Interviewer: What is the target, and where does the binder sit?

Designer: It is an HTH rpiR-type domain-containing protein from Hyphomicrobiales, possibly just one domain of it. A nanobody is modelled against a mostly helical patch with adjoining loops. Every structure here, and every gain, loss or tie in binding, is computed rather than measured.

Interviewer: We number each chain sequentially, without an antibody scheme.

The target is: MKASEATRRPCDVTELRGMVASRTLRLPKQLEQVARKALARPDLVAFGSARSVATACSVSPTTVTRLATVLGFESFRDLKAFFQQHLRSVRHS

The starting nanobody is: QVQLQESGGGLVQAGGSLRLSCAASGTIDSDSVGGWYRQAPGKEREFVATINGGGGTLYADSVKGRFTISRDNAKNTVYLQMNSLKPEDTAVYYCAVLQYDPLDPLGYYPYWGQGTQVTVSS

Predicted complex (target, then binder):
């Protein structure tokens, strides 16, 4: 685990998407699979569990909880709340 | 493109019930997220409820236990059942459908209705 990754979480989904797209955030292959799926389908995380997200990504539930930790969240519950806030804050454009 | 039309708003006494409907002009993808948001005069639009294609729901704390969101994919319609209404629920209610769009930078493209007025008298 990289020390810089453990000390900072993205402030919103837009920032996380940018971090993954620019490759600023280096993730092991399975964690990247989960991150990419979550960014493509925020609702799967917002309405899911570690188990259901793992099934959708063909990884273990431990891999899903590890992603939360690597991104600077205390738990999957905190990562889930992060994606729920994204859905709550949809703006009229 | 999806066009949304809300209906079911109106004037109701406190403690009463209303059912809002949001009919879509096109097919709502099974992967889309339906939602209801509301805006009282002079206030910011606030989240009320969302429902995804798998039936998962999310509610604002202020409406939990009183409001129920649902969807009928055969009718391309999202509903909001509003029970035990309070004067604080008075607002214009907007339907939203967040259509999955992998080309959109946000992952979802939001379609909005024009809004329906709900007024709860004491």
């Amino acid at each position: 685990m990289k020390a810089s990754e453990a000390t900072r979480r993205p402030c919103d989904v837009t920032e996380l998407r940018g971090m993954v797209a620019s490759r600023t955030l280096r993730l092991p292959k399975q964690l990247e699979q989960v991150a990419r799926k979550a960014l493509a389908r925020p609702d799967l995380v917002a309405f899911g569990s570690a188990r259901s997200v793992a099934t959708a990504c063909s990884v273990s539930p431990t891999t899903v909880t590890r992603l939360a930790t690597v991104l600077g969240f205390e738990s999957f519950r905190d990562l889930k709340a992060f994606f729920q806030q994204h859905l709550r804050s949809v703006r009229h454009s | 493109q999806v066009q949304l039309q809300e209906s079911g708003g109106g004037l109701v006494q406190a403690g009463g019930s209303l059912r809002l409907s949001c009919a879509a002009s096109g097919t709502i993808d099974s992967d889309s997220v339906g939602g209801w948001y509301r805006q009282a005069p002079g206030k910011e639009r606030e989240f009320v409820a969302t429902i995804n294609g798998g039936g998962g729901t999310l509610y604002a704390d202020s409406v939990k236990g009183r409001f129920t969101i649902s969807r009928d994919n055969a009718k391309n319609t999202v509903y909001l059942q509003m029970n035990s209404l309070k004067p604080e629920d008075t607002a214009v209610y907007y339907c939203a459908v967040l259509q999955y769009d992998p080309l959109d930078p946000l992952g979802y493209y939001p379609y909005w209705g024009q809004g329906t007025q709900v007024t709860v008298s004491s």

The first trial changes leucine 106 to isoleucine, in the binder's CDR3 loop. What happens?

Designer: Leu106 only grazes the target's Thr14, Arg17 and His86. The modelled interaction gets weaker, so leucine stays. Isoleucine still brushes Arg17 and His86, and so small a difference explains little.

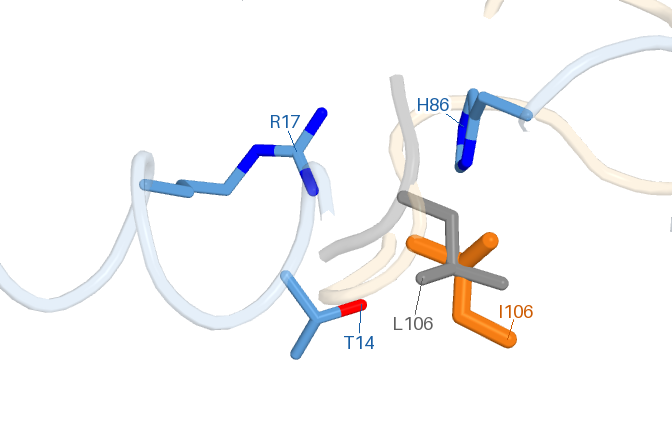
Leucine 106 to isoleucine, with the old side chain gray, the new one orange, and target Thr14, Arg17 and His86 blue. Only one of the repeated predictions is pictured each time, with dashes for its possible hydrogen bonds; a bond that most other predictions lack is treated as absent in the text.

Interviewer: What about asparagine 52 to leucine in CDR2, with leucine 98 to phenylalanine and leucine 106 to serine in CDR3?

Designer: Asn52 rests on target Phe47 and Leu98 on target Val90, while Leu106 makes only light contact. Computed binding goes down sharply. No reliable pose emerges, and no single mutation can be blamed.

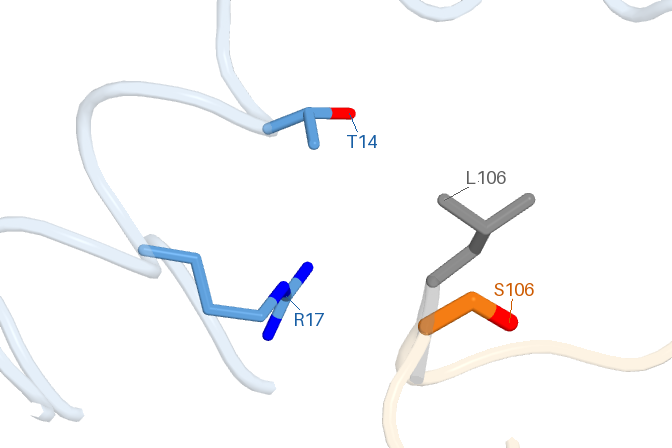
Leucine 106 to serine, overlaid on the earlier pose, near target Thr14 and Arg17.

Interviewer: And proline 105 to aspartate, in CDR3?

Designer: Pro105 hydrogen-bonds through its backbone to target Arg17. Predicted binding is about the same, and proline stays. The bond survives, presumably because it needs no particular side chain, though binder Pro110 leaves target Val90.

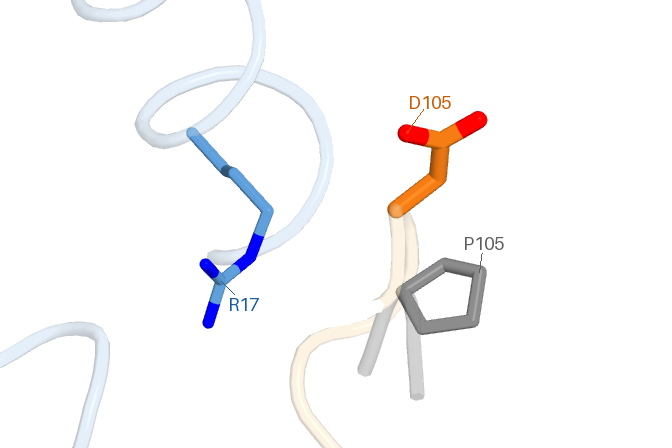
Proline 105 to aspartate, beside target Arg17.

Interviewer: Leucine 58 to glutamine in CDR2, with tyrosine 108 to valine in CDR3?

Designer: Leu58 lies against target Phe47, Gln84 and Arg88. Tyr108 hydrogen-bonds to target Arg41 and Asp43 and touches Pro42. The modelled interface deteriorates badly, leaving no dependable pose. Losing either set of contacts could be responsible.

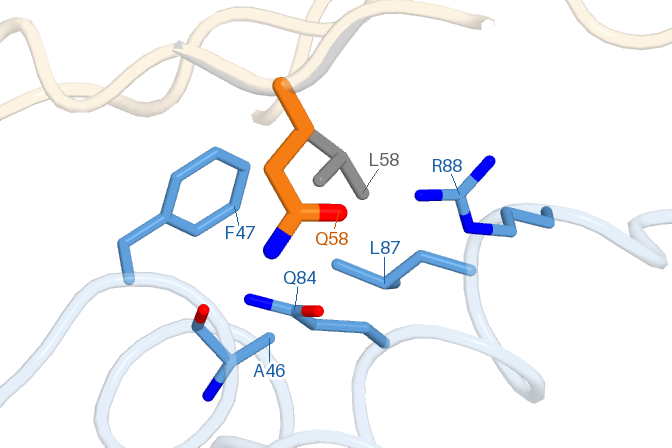
Leucine 58 to glutamine, overlaid on the earlier pose, near target Phe47, Gln84 and Arg88.

Interviewer: How does glycine 107 to valine fare?

Designer: This CDR3 glycine skims target Arg17 and Ala40. The mutation is predicted to weaken binding, and the pose becomes uncertain. The loop may need glycine's small size or backbone freedom.

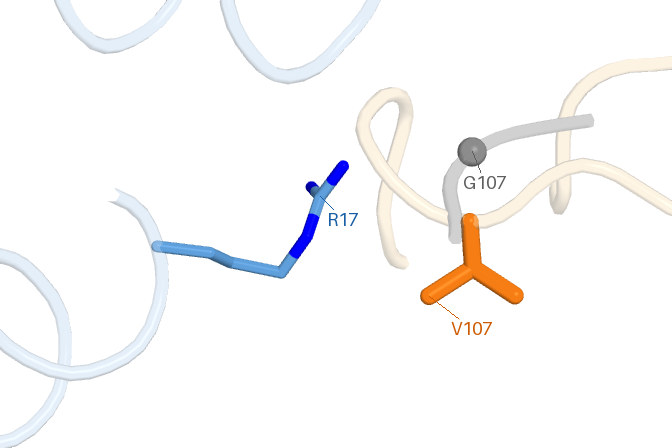
Glycine 107 to valine, overlaid on the earlier pose, beside target Arg17.

Interviewer: And tyrosine 100 to isoleucine, also in CDR3?

Designer: Tyr100 leans on target Ala40. The modelled interaction gets stronger, making this the working design. Ile100 meets target Arg41 and Asp43, while binder Pro102 takes over Ala40. Other contacts rearrange too: binder Tyr108 moves from target Pro42 to His86. Removing the ring may let the loop settle better.

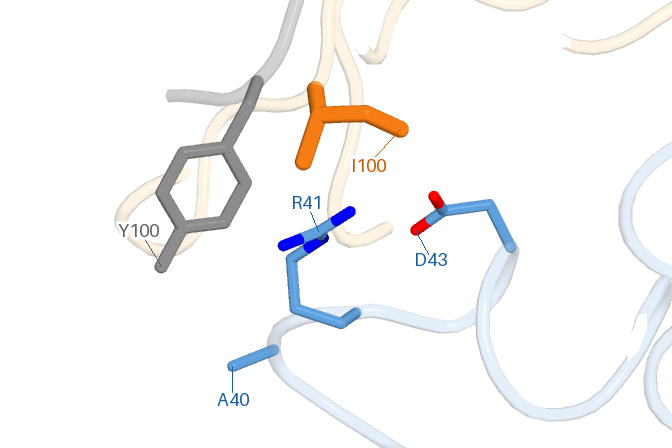
Tyrosine 100 to isoleucine, with target Ala40, Arg41 and Asp43.

Interviewer: What does leucine 106 to isoleucine do in this background?

Designer: Leu106 now lies against target His86 and makes a backbone hydrogen bond to it. Computed binding goes down, so leucine remains. Isoleucine keeps both interactions, leaving the loss unexplained.

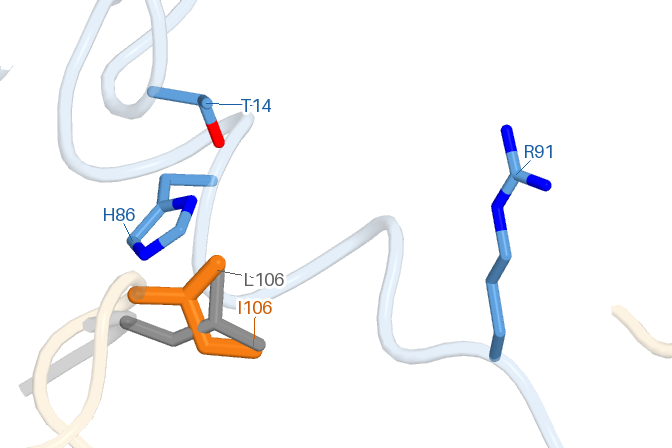
Leucine 106 to isoleucine, with target Thr14, His86 and Arg91.

Interviewer: And tyrosine 108 to serine?

Designer: Tyr108 sits against target His86, Leu87 and Val90. The modelled interface improves, and serine joins the working design. It hydrogen-bonds to the backbone of target Ala40, and binder Asn52 gains a hydrogen bond to target Asp43, although some packing elsewhere is lost. A small polar side chain probably lets the loop approach the target's backbone.

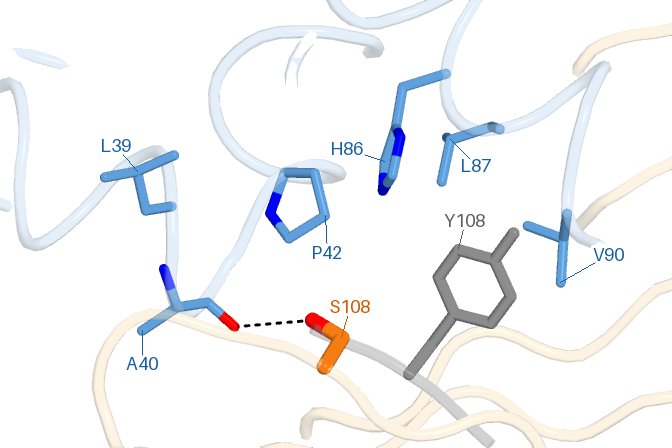
Tyrosine 108 to serine, with target Ala40, His86, Leu87 and Val90.

Interviewer: Next come tyrosine 59 to phenylalanine in CDR2, with leucine 106 to glutamine and proline 110 to valine in CDR3.

Designer: Tyr59 grazes target Arg88, Leu106 now nestles against target Arg17, Ala21 and Arg36, and Pro110 meets target Val90. Together the mutations are predicted to weaken binding greatly, with no trustworthy pose. Putting a polar amide at 106 is one possible cause.

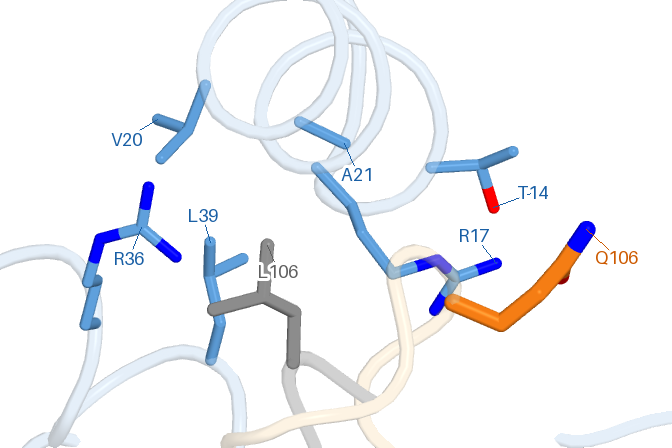
Leucine 106 to glutamine, overlaid on the earlier pose, near target Arg17, Ala21 and Arg36.

Interviewer: Threonine 57 to isoleucine in CDR2, with leucine 98 to alanine?

Designer: Thr57 brushes target Phe47, and Leu98 skims target Pro42 and Leu87. The modelled interaction gets much weaker. Ile57 keeps its light touch, Ala98 has no lasting contact, and binder Asp104 loses its salt bridge to target Arg17. Leu98 may support the loop's shape, but this trial doesn't isolate it.

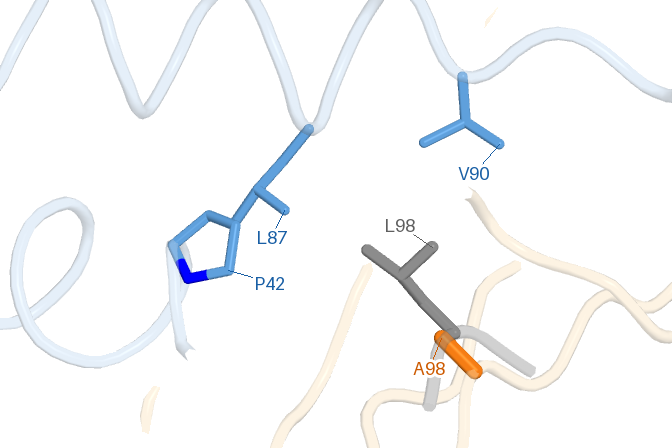
Leucine 98 to alanine, with target Pro42, Leu87 and Val90.

Interviewer: What about aspartate 104 to tyrosine with leucine 106 to glutamine, both in CDR3?

Designer: Asp104 pairs with target Arg17, part of the patch under Leu106. Computed binding goes down steeply. Tyr104 only grazes target Arg17 and Ser93, Gln106 moves to target His86, and binder Asp31 loses its salt bridge to target Arg41. Lost charge pairing and lost nonpolar packing may both contribute.

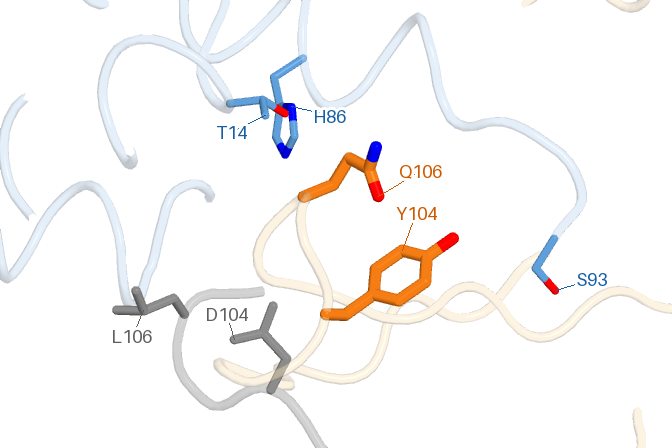
Aspartate 104 to tyrosine and leucine 106 to glutamine, with the old binder overlaid on the new pose, near target Thr14, His86 and Ser93.

Interviewer: And leucine 58 to tryptophan?

Designer: Leu58 fits against target Phe47, Gln84 and Arg88. The modelled interface deteriorates severely, and no convincing pose appears. The large ring is probably too bulky there.

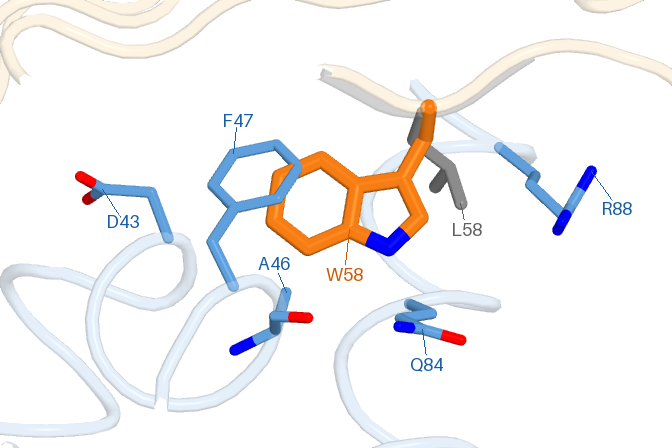
Leucine 58 to tryptophan, overlaid on the earlier pose, near target Phe47, Gln84 and Arg88.

Interviewer: Isoleucine 100 to lysine?

Designer: Ile100 rests on target Arg41. Computed binding holds about level, and isoleucine stays. Lysine merely brushes target Ala40, suggesting that packing from this position matters little.

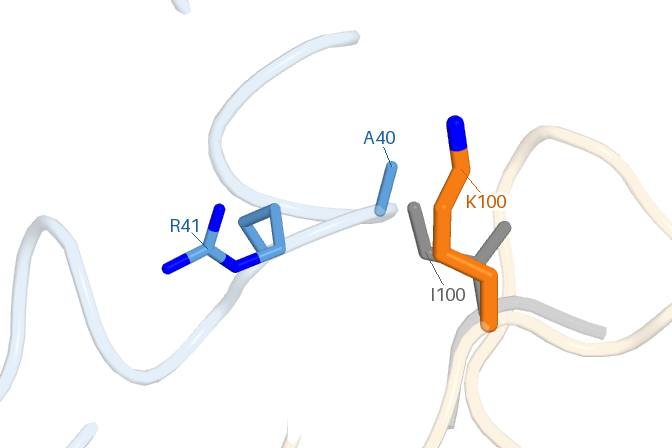
Isoleucine 100 to lysine, with target Ala40 and Arg41.

Interviewer: What follows from aspartate 31 to asparagine in CDR1, leucine 58 to proline and glycine 107 to arginine?

Designer: Asp31 forms a salt bridge with target Arg41, Leu58 occupies its patch around target Phe47, and Gly107 skims target Arg17, Leu39 and Ala40. The modelled interaction gets far weaker. The pose shifts, Asn31 and Pro58 make no stable contact, and binder Tyr37 loses target Leu87 and Val90. Arg107 presses against target Arg17, so charge repulsion may add to the damage.

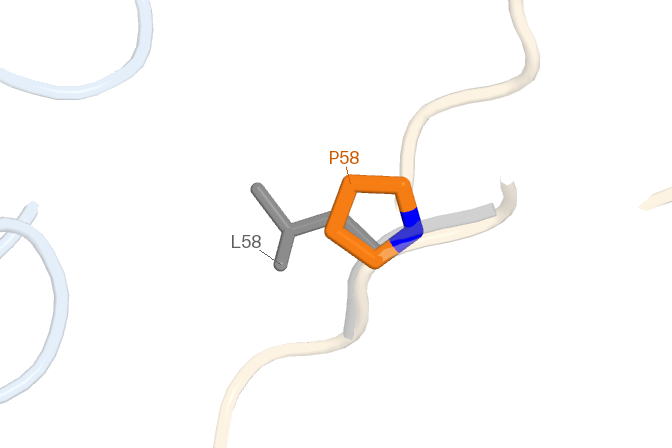
Leucine 58 to proline, with the old binder overlaid on the new pose and no target residue close enough to draw.

Interviewer: And aspartate 31 to tryptophan, isoleucine 100 to arginine and leucine 106 to isoleucine?

Designer: Asp31 and Ile100 both contact target Arg41, while Leu106 covers target Arg17, Ala21 and Arg36. The combination is predicted to strengthen binding and becomes the working design. Trp31 spreads across target Arg41, Pro42 and Asp43, Ile106 adds target Val20 and Leu39, and binder Ser108 reaches Pro42. Arg100 has no persistent contact. Broader packing plausibly outweighs the lost salt bridge. Isoleucine 106 faces a different patch than in its earlier losses, but no mutation earns the credit alone.

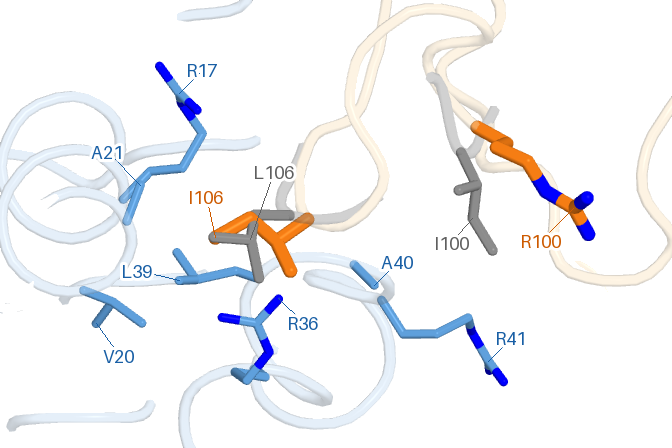
Leucine 106 to isoleucine and isoleucine 100 to arginine, with target Arg17, Val20, Ala21, Arg36, Leu39 and Arg41.

Interviewer: How about proline 110 to alanine?

Designer: Pro110 lies on target Val90. Predicted binding is essentially unchanged, and proline stays. Alanine just brushes target Val90 and Arg91, and binder Trp31 loses target Pro42 and Asp43, so those contacts seem dispensable.

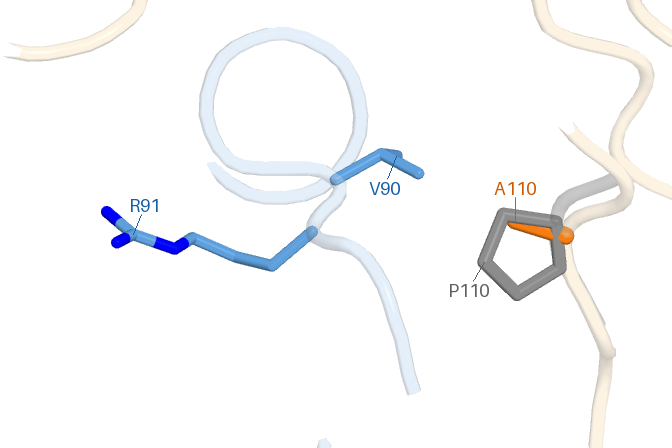
Proline 110 to alanine, with target Val90 and Arg91.

Interviewer: And aspartate 104 to glutamate with serine 108 to threonine?

Designer: Asp104 has its salt bridge to target Arg17, and Ser108 touches target Pro42. Computed binding goes up, and both mutations are kept. Glu104 has no settled contact, and Thr108 stays on Pro42 while binder Trp31 leaves it. These contacts don't explain the gain.

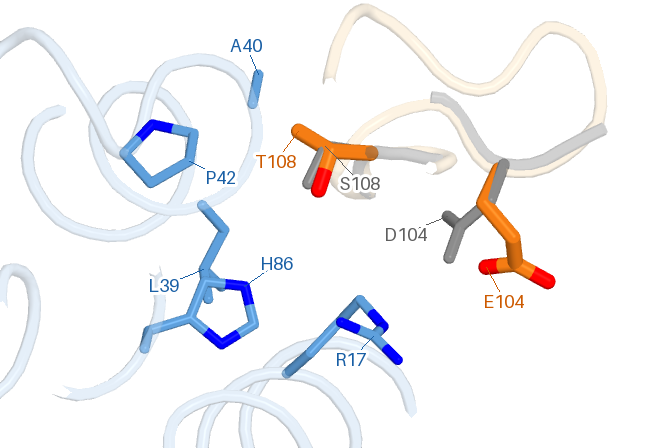
Aspartate 104 to glutamate and serine 108 to threonine, with target Arg17, Ala40 and Pro42.

Interviewer: Which design comes out best overall?

Designer: That one, with Trp31, Arg100, Glu104, Ile106 and Thr108. Its modelled interaction is far stronger than the starting design's, and its interface is predicted with confidence.

Its sequence is: QVQLQESGGGLVQAGGSLRLSCAASGTIDSWSVGGWYRQAPGKEREFVATINGGGGTLYADSVKGRFTISRDNAKNTVYLQMNSLKPEDTAVYYCAVLQRDPLEPIGTYPYWGQGTQVTVSS

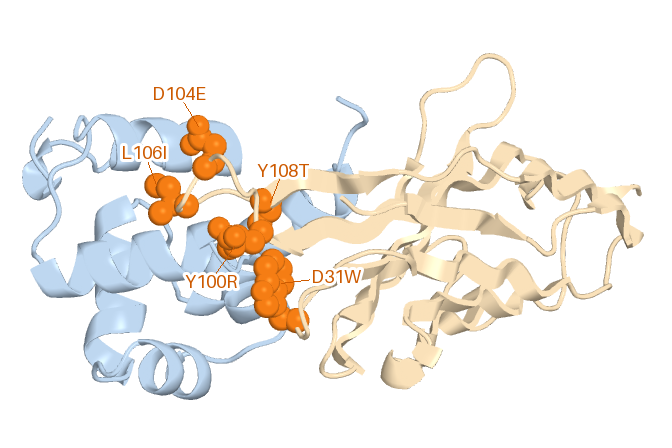
The final complex, with the target pale blue, the binder pale orange and the changed side chains as orange spheres.

Interviewer: So what does this target want from a binder?

Designer: The predictions favor medium-sized nonpolar side chains in two places: Leu58 against target Phe47, Gln84 and Leu87, and Ile106 against target Arg17, Val20, Ala21, Arg36 and Leu39, though leucine does better in the earlier loop arrangements. Around target Ala40 to Asp43, they favor a small hydroxyl-bearing residue at 108, alongside hydrogen-bonding Asn52 and, within its combination, aromatic Trp31.

The binder's framework also contributes, though no trial varies it: Tyr37, Arg45, Phe47 and Trp112 line the target from Leu87 to His92. Position 100 accepts isoleucine or a long basic residue, and 110 tolerates alanine.

The predictions argue against tyrosine at 100 or 108, tryptophan at 58 and replacing Gly107. Polar residues at 58 or 106, proline at 58 and changes to Leu98 also look risky, though that evidence comes only from combined mutations.